# Reviewing a minibinder against a WG repeat-containing protein

The site on this WG repeat-containing protein from Paenimyroides viscosum posed a problem of mixed chemistry. Its strands and loops set aspartates among tyrosines and isoleucines, so a binder had to cover greasy surface without burying unpartnered charges.

Target sequence: MILLFSVLMFYSCVCNNEEVGIQMVDIDNKEYLKNTSEKVTFIDQDGNTFIADFEAVNYYTQKDDIGPESCEYITYEYGKRKFIISKYQGEFNIDYSNFYLSIHNYVASNYLFLKESTIGKIDVLTEDTEVAGFSFNNVIVFENRDKKDIWDIEKMIYSKENGVEFILFRNGNWYKRN

Starting binder, 69 residues in three helices: SAEILRRNELFYLKAKRVFGYLRLNGIDYAELIEEYKEEAEKVFADSEDFTGPRDDFKELIEELEEDLQ

A model of the two together, with the target as the first chain:
């Protein structure tokens, strides 16, 4: 009884985790996350300046089961870039089909996402836009889909060349790359 | 709050990655759809106020089911 149980549990733990695919981040999309540490000056709506810190992107692979009860997995490449912007800290996340960020302080946590895209190339999502009287060309826009908190981040303007260009808060405050 | 939104978005993003890969490579995903629908009921159960990821997931599933017809 005990030996049979042990063998059965051992077989469950040894169930062949089969790799059914490998999915790397598109090489063109990797240009959106710099492989260098950066210190960037920002200015807020009141004219206060501060230094934002961005880490170099870190790429790694991870096995991800294809379903809740599956032993089959796909190996995915992920990129993460951590940052501190004023009182906020967070990270950008990129994979085969997603580019998003988390950003938080002591009080609030926000998750910002691009508009849904069925294609793998981030460049397709670039646009020209105007926010708080500033014009931005050839940028992507991360948006907060949750409308619950007025002091949360509403959106972030992001360029391939510079990264974070602008952060708009729901109360109308902003941070801008200087 | 933002933690529920994060969990819900990450579930949707995982589904999008997996089914996107399987569709692109012609791998049969019909049974996996049902597994994800069952898990979605658990994940979205307490998310009345955070409907964006649930709506995105529903749209994904509808698209996948149309492809199987």
């Amino acid at each position: 009884m005990i030996l049979l149980f042990s063998v059965l549990m051992f077989y469950s733990c040894v169930c062949n985790n089969e790799e059914v695919g490998i999915q790397m981040v598109d090489i063109d999309n990797k240009e959106y996350l710099k492989n260098t540490s950066e210190k960037v000056t920002f200015i807020d709506q009141d004219g206060n300046t501060f230094i934002a810190d961005f880490e170099a992107v870190n790429y790694y692979t991870q096995k991800d089961d294809i379903g809740p009860e599956s032993c089959e997995y796909i190996t995915y490449e992920y990129g993460k870039r951590k940052f501190i912007i004023s009182k906020y800290q967070g990270e950008f996340n990129i994979d085969y089909s997603n580019f998003y960020l988390s950003i938080h302080n002591y009080v609030a946590s926000n998750y910002l996402f691009l508009k849904e895209s069925t294609i793998g190339k981030i460049d397709v999502l670039t646009e020209d836009t105007e926010v708080a009287g500033f014009s931005f060309n050839n940028v992507i826009v991360f948006e907060n889909r949750d409308k619950k908190d007025i002091w949360d981040i509403e959106k972030m303007i992001y360029s391939k060349e510079n990264g974070v260009e602008f952060i708009l808060f729901r109360n109308g405050n902003w941070y801008k790359r200087n | 709050s933002a933690e529920i939104l994060r969990r819900n978005e990450l579930f949707y993003l995982k589904a999008k990655r997996v089914f996107g890969y399987l569709r692109l490579n012609g791998i049969d995903y019909a049974e996996l759809i049902e597994e994800y629908k069952e898990e979605a009921e658990k994940v979205f159960a307490d998310s009345e106020d955070f409907t964006g990821p649930r709506d995105d997931f529903k749209e994904l599933i509808e698209e996948l089911e149309e492809d199987l017809q």

All structures and binding outcomes here were computed, and none was measured at the bench. A script chose the swaps, making each trial on the running best.

## 1. L10Q and K58D

With L10Q and K58D, the predicted association with the target seemed to hold. Binder position 10, in helix 1, only grazed target Y100 as leucine, and Y100 and Y111 as glutamine. Position 58, in helix 3, made no lasting contact with either charge. Both appeared peripheral, and neither swap was kept.

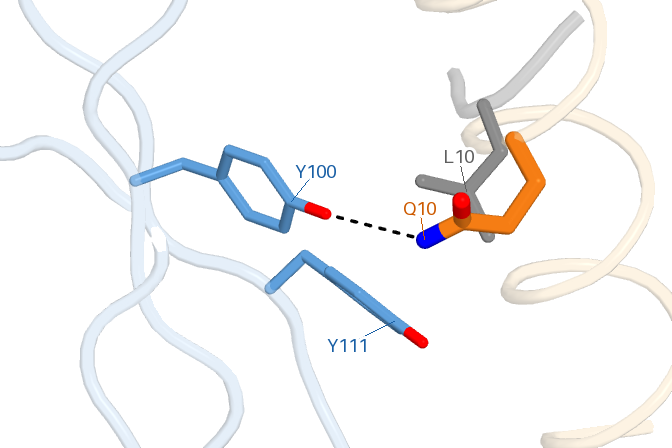
L10Q near target Y100 and Y111, with the old side chain gray, the new one orange and target residues blue. In every panel, a dashed line is a polar contact in that particular model; the description keeps to bonds found in a majority of the models.

## 2. Y21Q and L32E

With Y21Q and L32E installed, the binder was predicted to be far inferior, and it had no reliable pose. Binder Y21, in helix 1, had hydrogen-bonded to the backbone of target V20 and lain against target G21, Q23 and I74. Binder L32, in helix 2, had covered target I66. Making both polar probably spoiled the hydrophobic packing, and the pair was dropped.

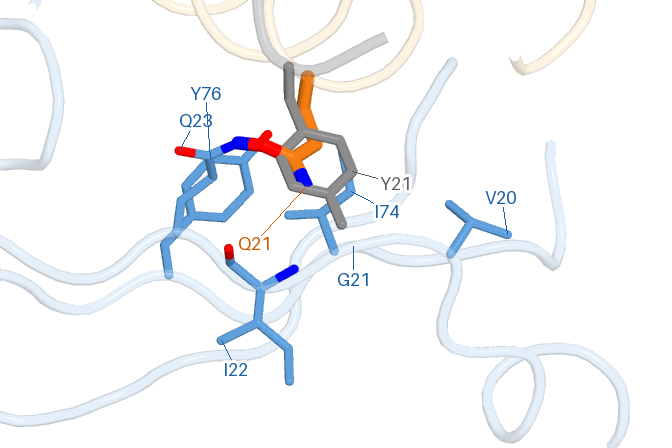
Y21Q with target V20, G21, Q23 and I74.

## 3. L13E, R17G and E35D

I'd call L13E, R17G and E35D a heavy loser for predicted binding. No credible complex emerged, and the set was discarded. Binder R17 had formed salt bridges with target D64 and D95 and rested against target Y76 and Y78, work that glycine cannot do. Binder L13 had touched target N98, Y100 and F113, while E35 was marginal. Losing the arginine was a likely cause, though it was not tested alone.

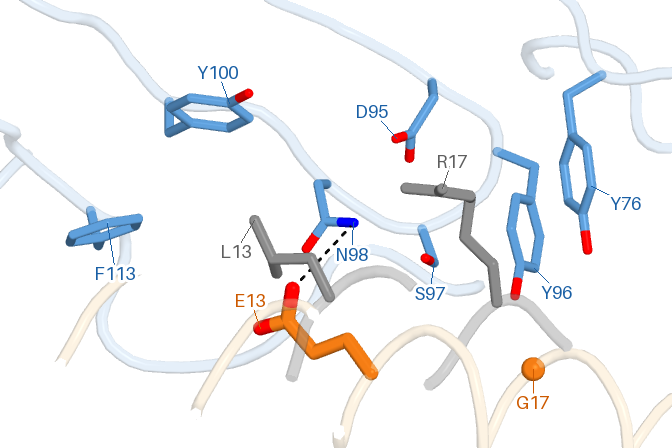
R17G and L13E with target Y76, D95, N98, Y100 and F113.

## 4. Y12F, K14E and G52H

For Y12F, K14E and G52H, the computed verdict was a large loss. The binder found no dependable placement, and nothing was kept. Binder K14 had paired with target D64 and hydrogen-bonded to the backbone of target D65, so glutamate there plausibly brought repulsion. Binder Y12 had lacked a stable contact and G52 had only skimmed target R145, but neither swap could be cleared.

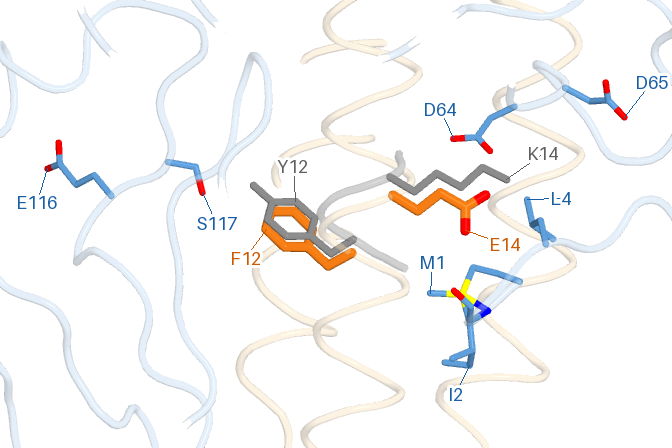
K14E and Y12F with target D64, D65, E116 and S117.

## 5. L5A

With the running best as the baseline, L5A left predicted affinity about level. Leucine and alanine at this helix 1 position both just brushed target D146, suggesting that the extra bulk contributed little. The starting design remained the running best.

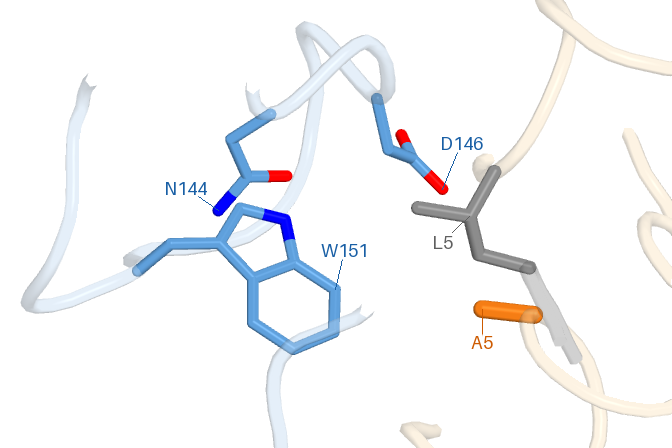
L5A near target N144, D146 and W151.

## 6. L24Q

In a word, the prediction for L24Q was better. Leucine in helix 1 had hardly reached target Y96, whereas glutamine lay against it and formed a hydrogen bond. An amide apparently suited this tyrosine, which offers polar atoms as well as a ring. Binder R17 also moved its hydrogen bond from target Y78 to Y76. This design became the running best.

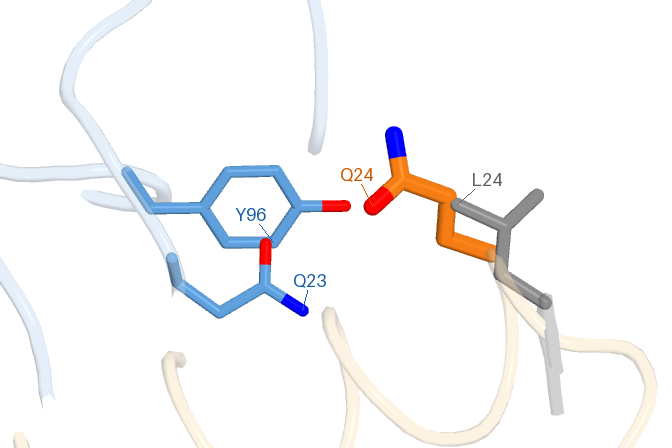
L24Q with target Q23 and Y96.

## 7. T51G

With T51G, the modelled association seemed to deteriorate. Threonine in helix 3 had lightly touched target D146, and glycine lost even that. The pose shifted, and binder K16 lost its hold on target S97. So faint a local contact hardly explained the result, though glycine may have loosened the helix. T51 stayed.

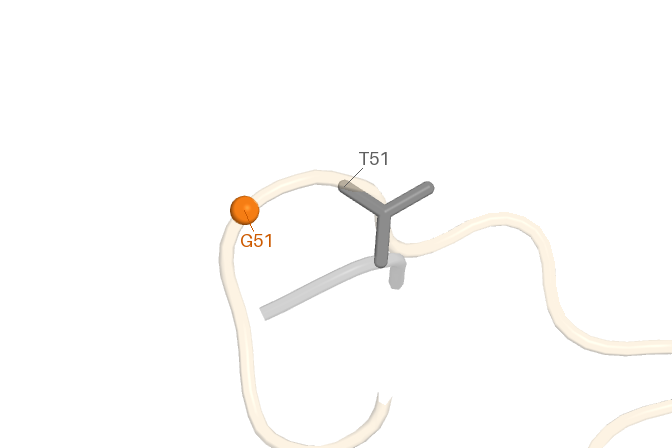
T51G, with the old binder laid onto the new pose and no target residue close enough to draw.

## 8. K14E and G20I

With K14E and G20I installed, the binder was expected to be much inferior. It lacked a trustworthy pose and was set aside. Glutamate again replaced a lysine that hydrogen-bonded to the backbone of target D65. Binder G20 had sat close to target Y96, S97 and I119, where a branched side chain might not fit. The repeat cast suspicion on K14E, but crowding was also possible.

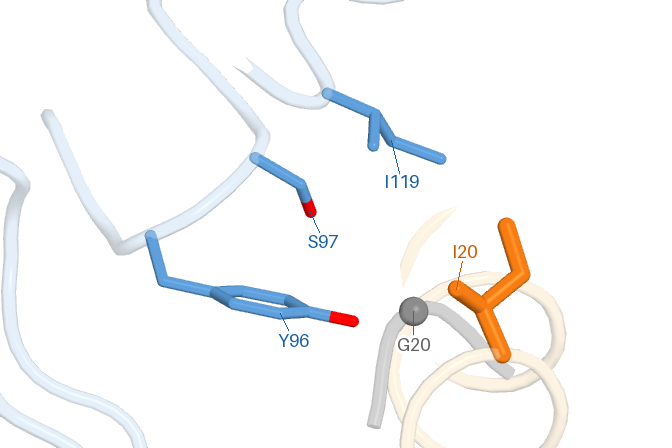
G20I with target Y96, S97 and I119.

## 9. Q24L and F50V

I'd call Q24L with F50V a loser for predicted binding. Restoring leucine removed the hydrogen bond and close packing with target Y96, consistent with trial 6. In the binder's loop, valine gave up phenylalanine's faint contacts with target D146 and K148, at an unknown cost. Both swaps were rejected.

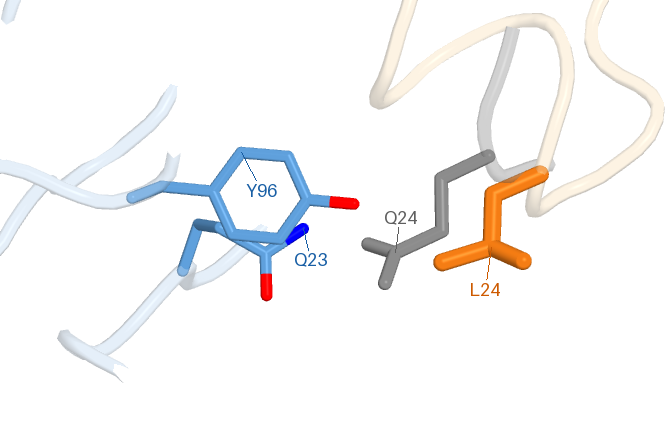
Q24L with target Q23 and Y96.

## 10. R6Q, E9A and Y36W

The computed verdict on R6Q, E9A and Y36W was a gain. Binder Q6 sat more firmly against target Y111 than arginine had, and A9 kept the contact with that ring without a charge. In helix 2, W36 preserved tyrosine's hydrogen bond to the backbone of target I66 and its contact with P68. Binder K14 gained a salt bridge to target D65, and the backbone of binder G52 bonded to target D146. No swap could be credited alone, and all three entered the running best.

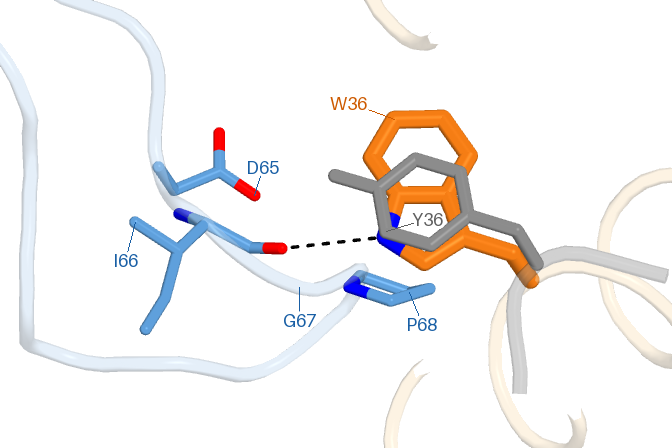
Y36W with target D65, I66, G67 and P68.

## 11. V18A, E35R and E59D

Against the running best, V18A, E35R and E59D kept predicted affinity near baseline. Binder A18 still touched target I66 and added a backbone hydrogen bond to target Y76. Binder R35 retained contact with target P68 and reached the backbone of E69, while position 59 stayed out of the interface. Binder R17 lost its hydrogen bond to target Y96, among other changes, so gains and losses may have cancelled. The set was not kept.

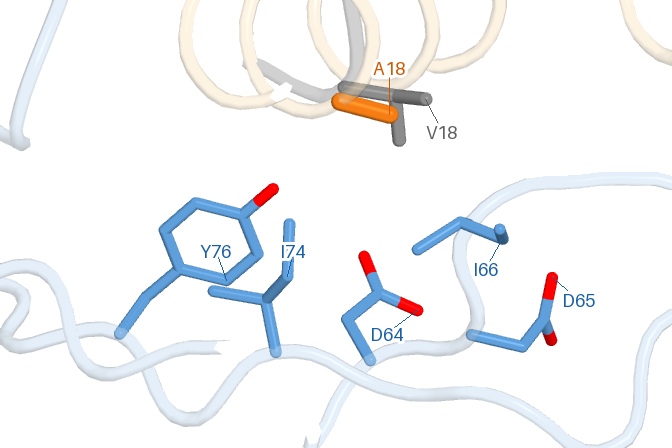
V18A with target I66, I74 and Y76.

## 12. V18L

Summed up in a word, the forecast for V18L was worse. Leucine touched target I66 as valine had, but neighbouring binder R17 lost hydrogen bonds to target Y76 and Y96 and turned toward Y78. Since alanine had been tolerated in trial 11, I inferred that this helix 1 position had little room for a longer side chain. V18 stayed.

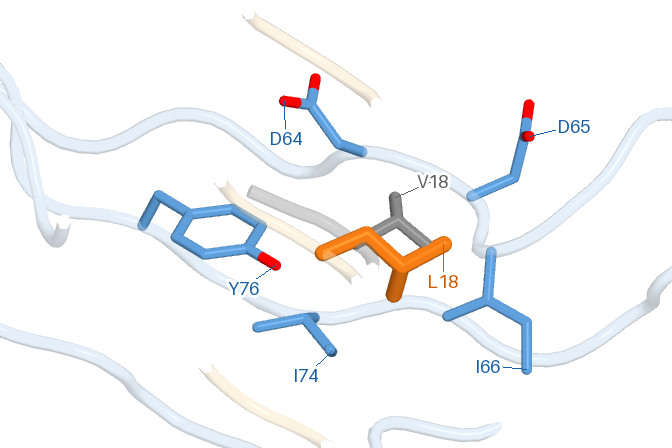
V18L with target I66, I74 and Y76.

## 13. Q6R and L13T

With Q6R and L13T, the predicted association seemed to improve. The restored arginine lay against target Y111, as glutamine had. Binder T13 kept leucine's contacts with target N98 and Y100, including the backbone hydrogen bond to N98. It gave up target F113, which binder Y12 now covered. The smaller residue may have let helix 1 settle differently, but the swaps were not separated. Both joined the running best.

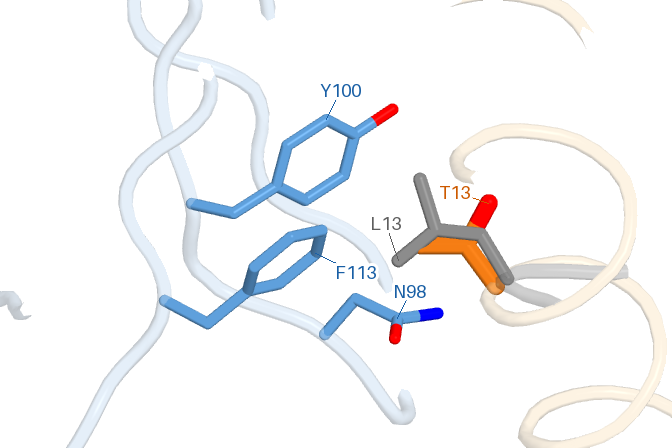
L13T with target N98, Y100 and F113.

## 14. Y21G and L32F

With Y21G and L32F installed, the model pointed to an inferior binder. Glycine lost tyrosine's hydrogen bond to target V20 and its broad packing, scarcely reaching target Q23 and I74. Phenylalanine covered target I66 as leucine had. Binder L22 picked up target I66 and I74, perhaps partly compensating for the missing ring. The pair was dropped.

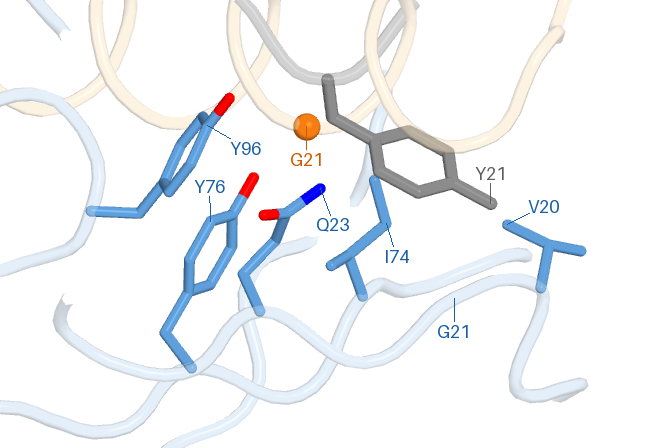
Y21G with target V20, Q23, I74 and Y96.

## 15. A9E and D56S

I'd call A9E with D56S a major loser for predicted binding. Binder E9 still touched target Y111 and gained a hydrogen bond to Y100. In helix 3, serine forfeited aspartate's salt bridge with target R145, and the backbones of binder T51 and G52 let go of target D146. Earlier running bests had carried E9, so D56S was the likelier cause, though unproven. Neither swap was kept.

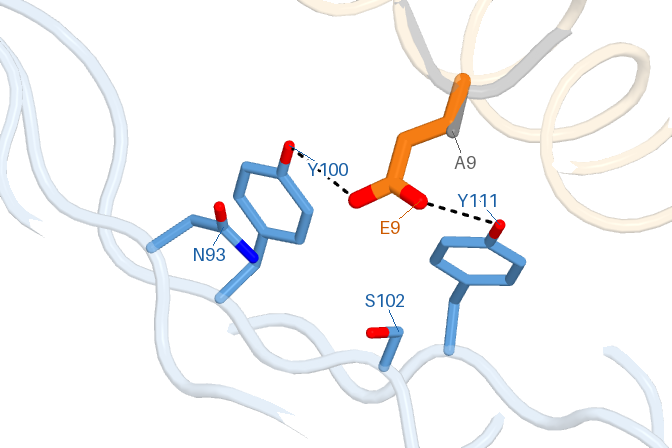
A9E with target Y100 and Y111, the old binder laid onto the new pose.

## 16. Y21Q

For Y21Q alone, the computed verdict was a large loss. Glutamine still touched target G21, Q23 and I74 and hydrogen-bonded to Q23, but it lost target V20 and Y96. An amide apparently could not replace the ring's reach and surface. The contacts did not explain why the drop exceeded that with glycine, although L32F had accompanied that swap. Y21 stayed.

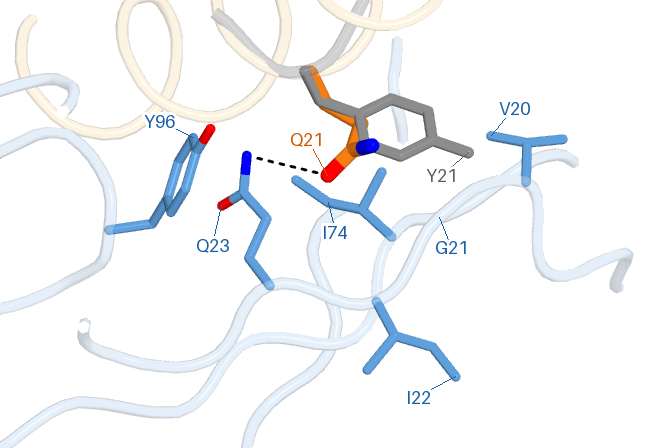
Y21Q with target V20, G21, Q23, I74 and Y96.

## What the predictions favored

The overall best came from trial 13 and carried E9A, L13T, L24Q and Y36W. It was predicted to bind far better than the start, with a confidently modelled interface.

Final binder: SAEILRRNALFYTKAKRVFGYLRQNGIDYAELIEEWKEEAEKVFADSEDFTGPRDDFKELIEELEEDLQ

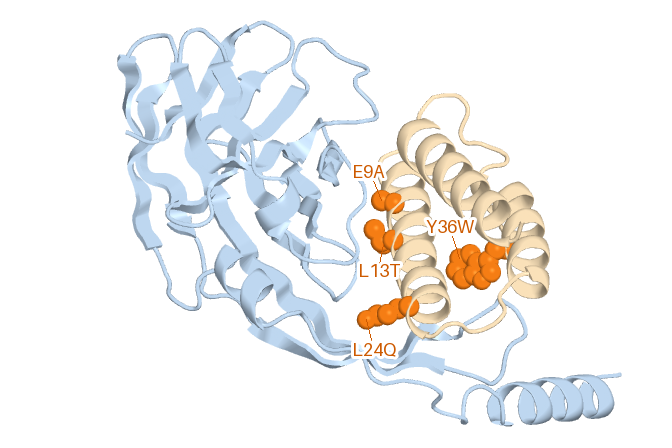
The final complex, with the target pale blue, the binder pale orange and side chains that differ from the start as orange spheres.

Helix 1 carried most of the interface. The predictions favored tyrosine at binder position 21, spanning target V20, I74 and Y96, and positive side chains at 14 and 17, facing target D64, D65 and D95. Glutamine was preferred to leucine at 24, although its bond to target Y96 was not a steady contact in the final model. Small residues at 9 and 13 fitted against target Y111 and Y100, but arrived only alongside other swaps.

Target I66 was best served by a compact nonpolar residue at binder position 18, with L32 and an aromatic at 36 nearby. In helix 3, the predictions favored keeping T51 and an acidic residue at 56, opposite target D146 and R145.

The clearest swaps to avoid, each tested alone, were Y21Q, V18L and T51G. Reversing the charge at binder position 14, or removing it at 17 or 56, also accompanied large predicted losses, though always with other changes.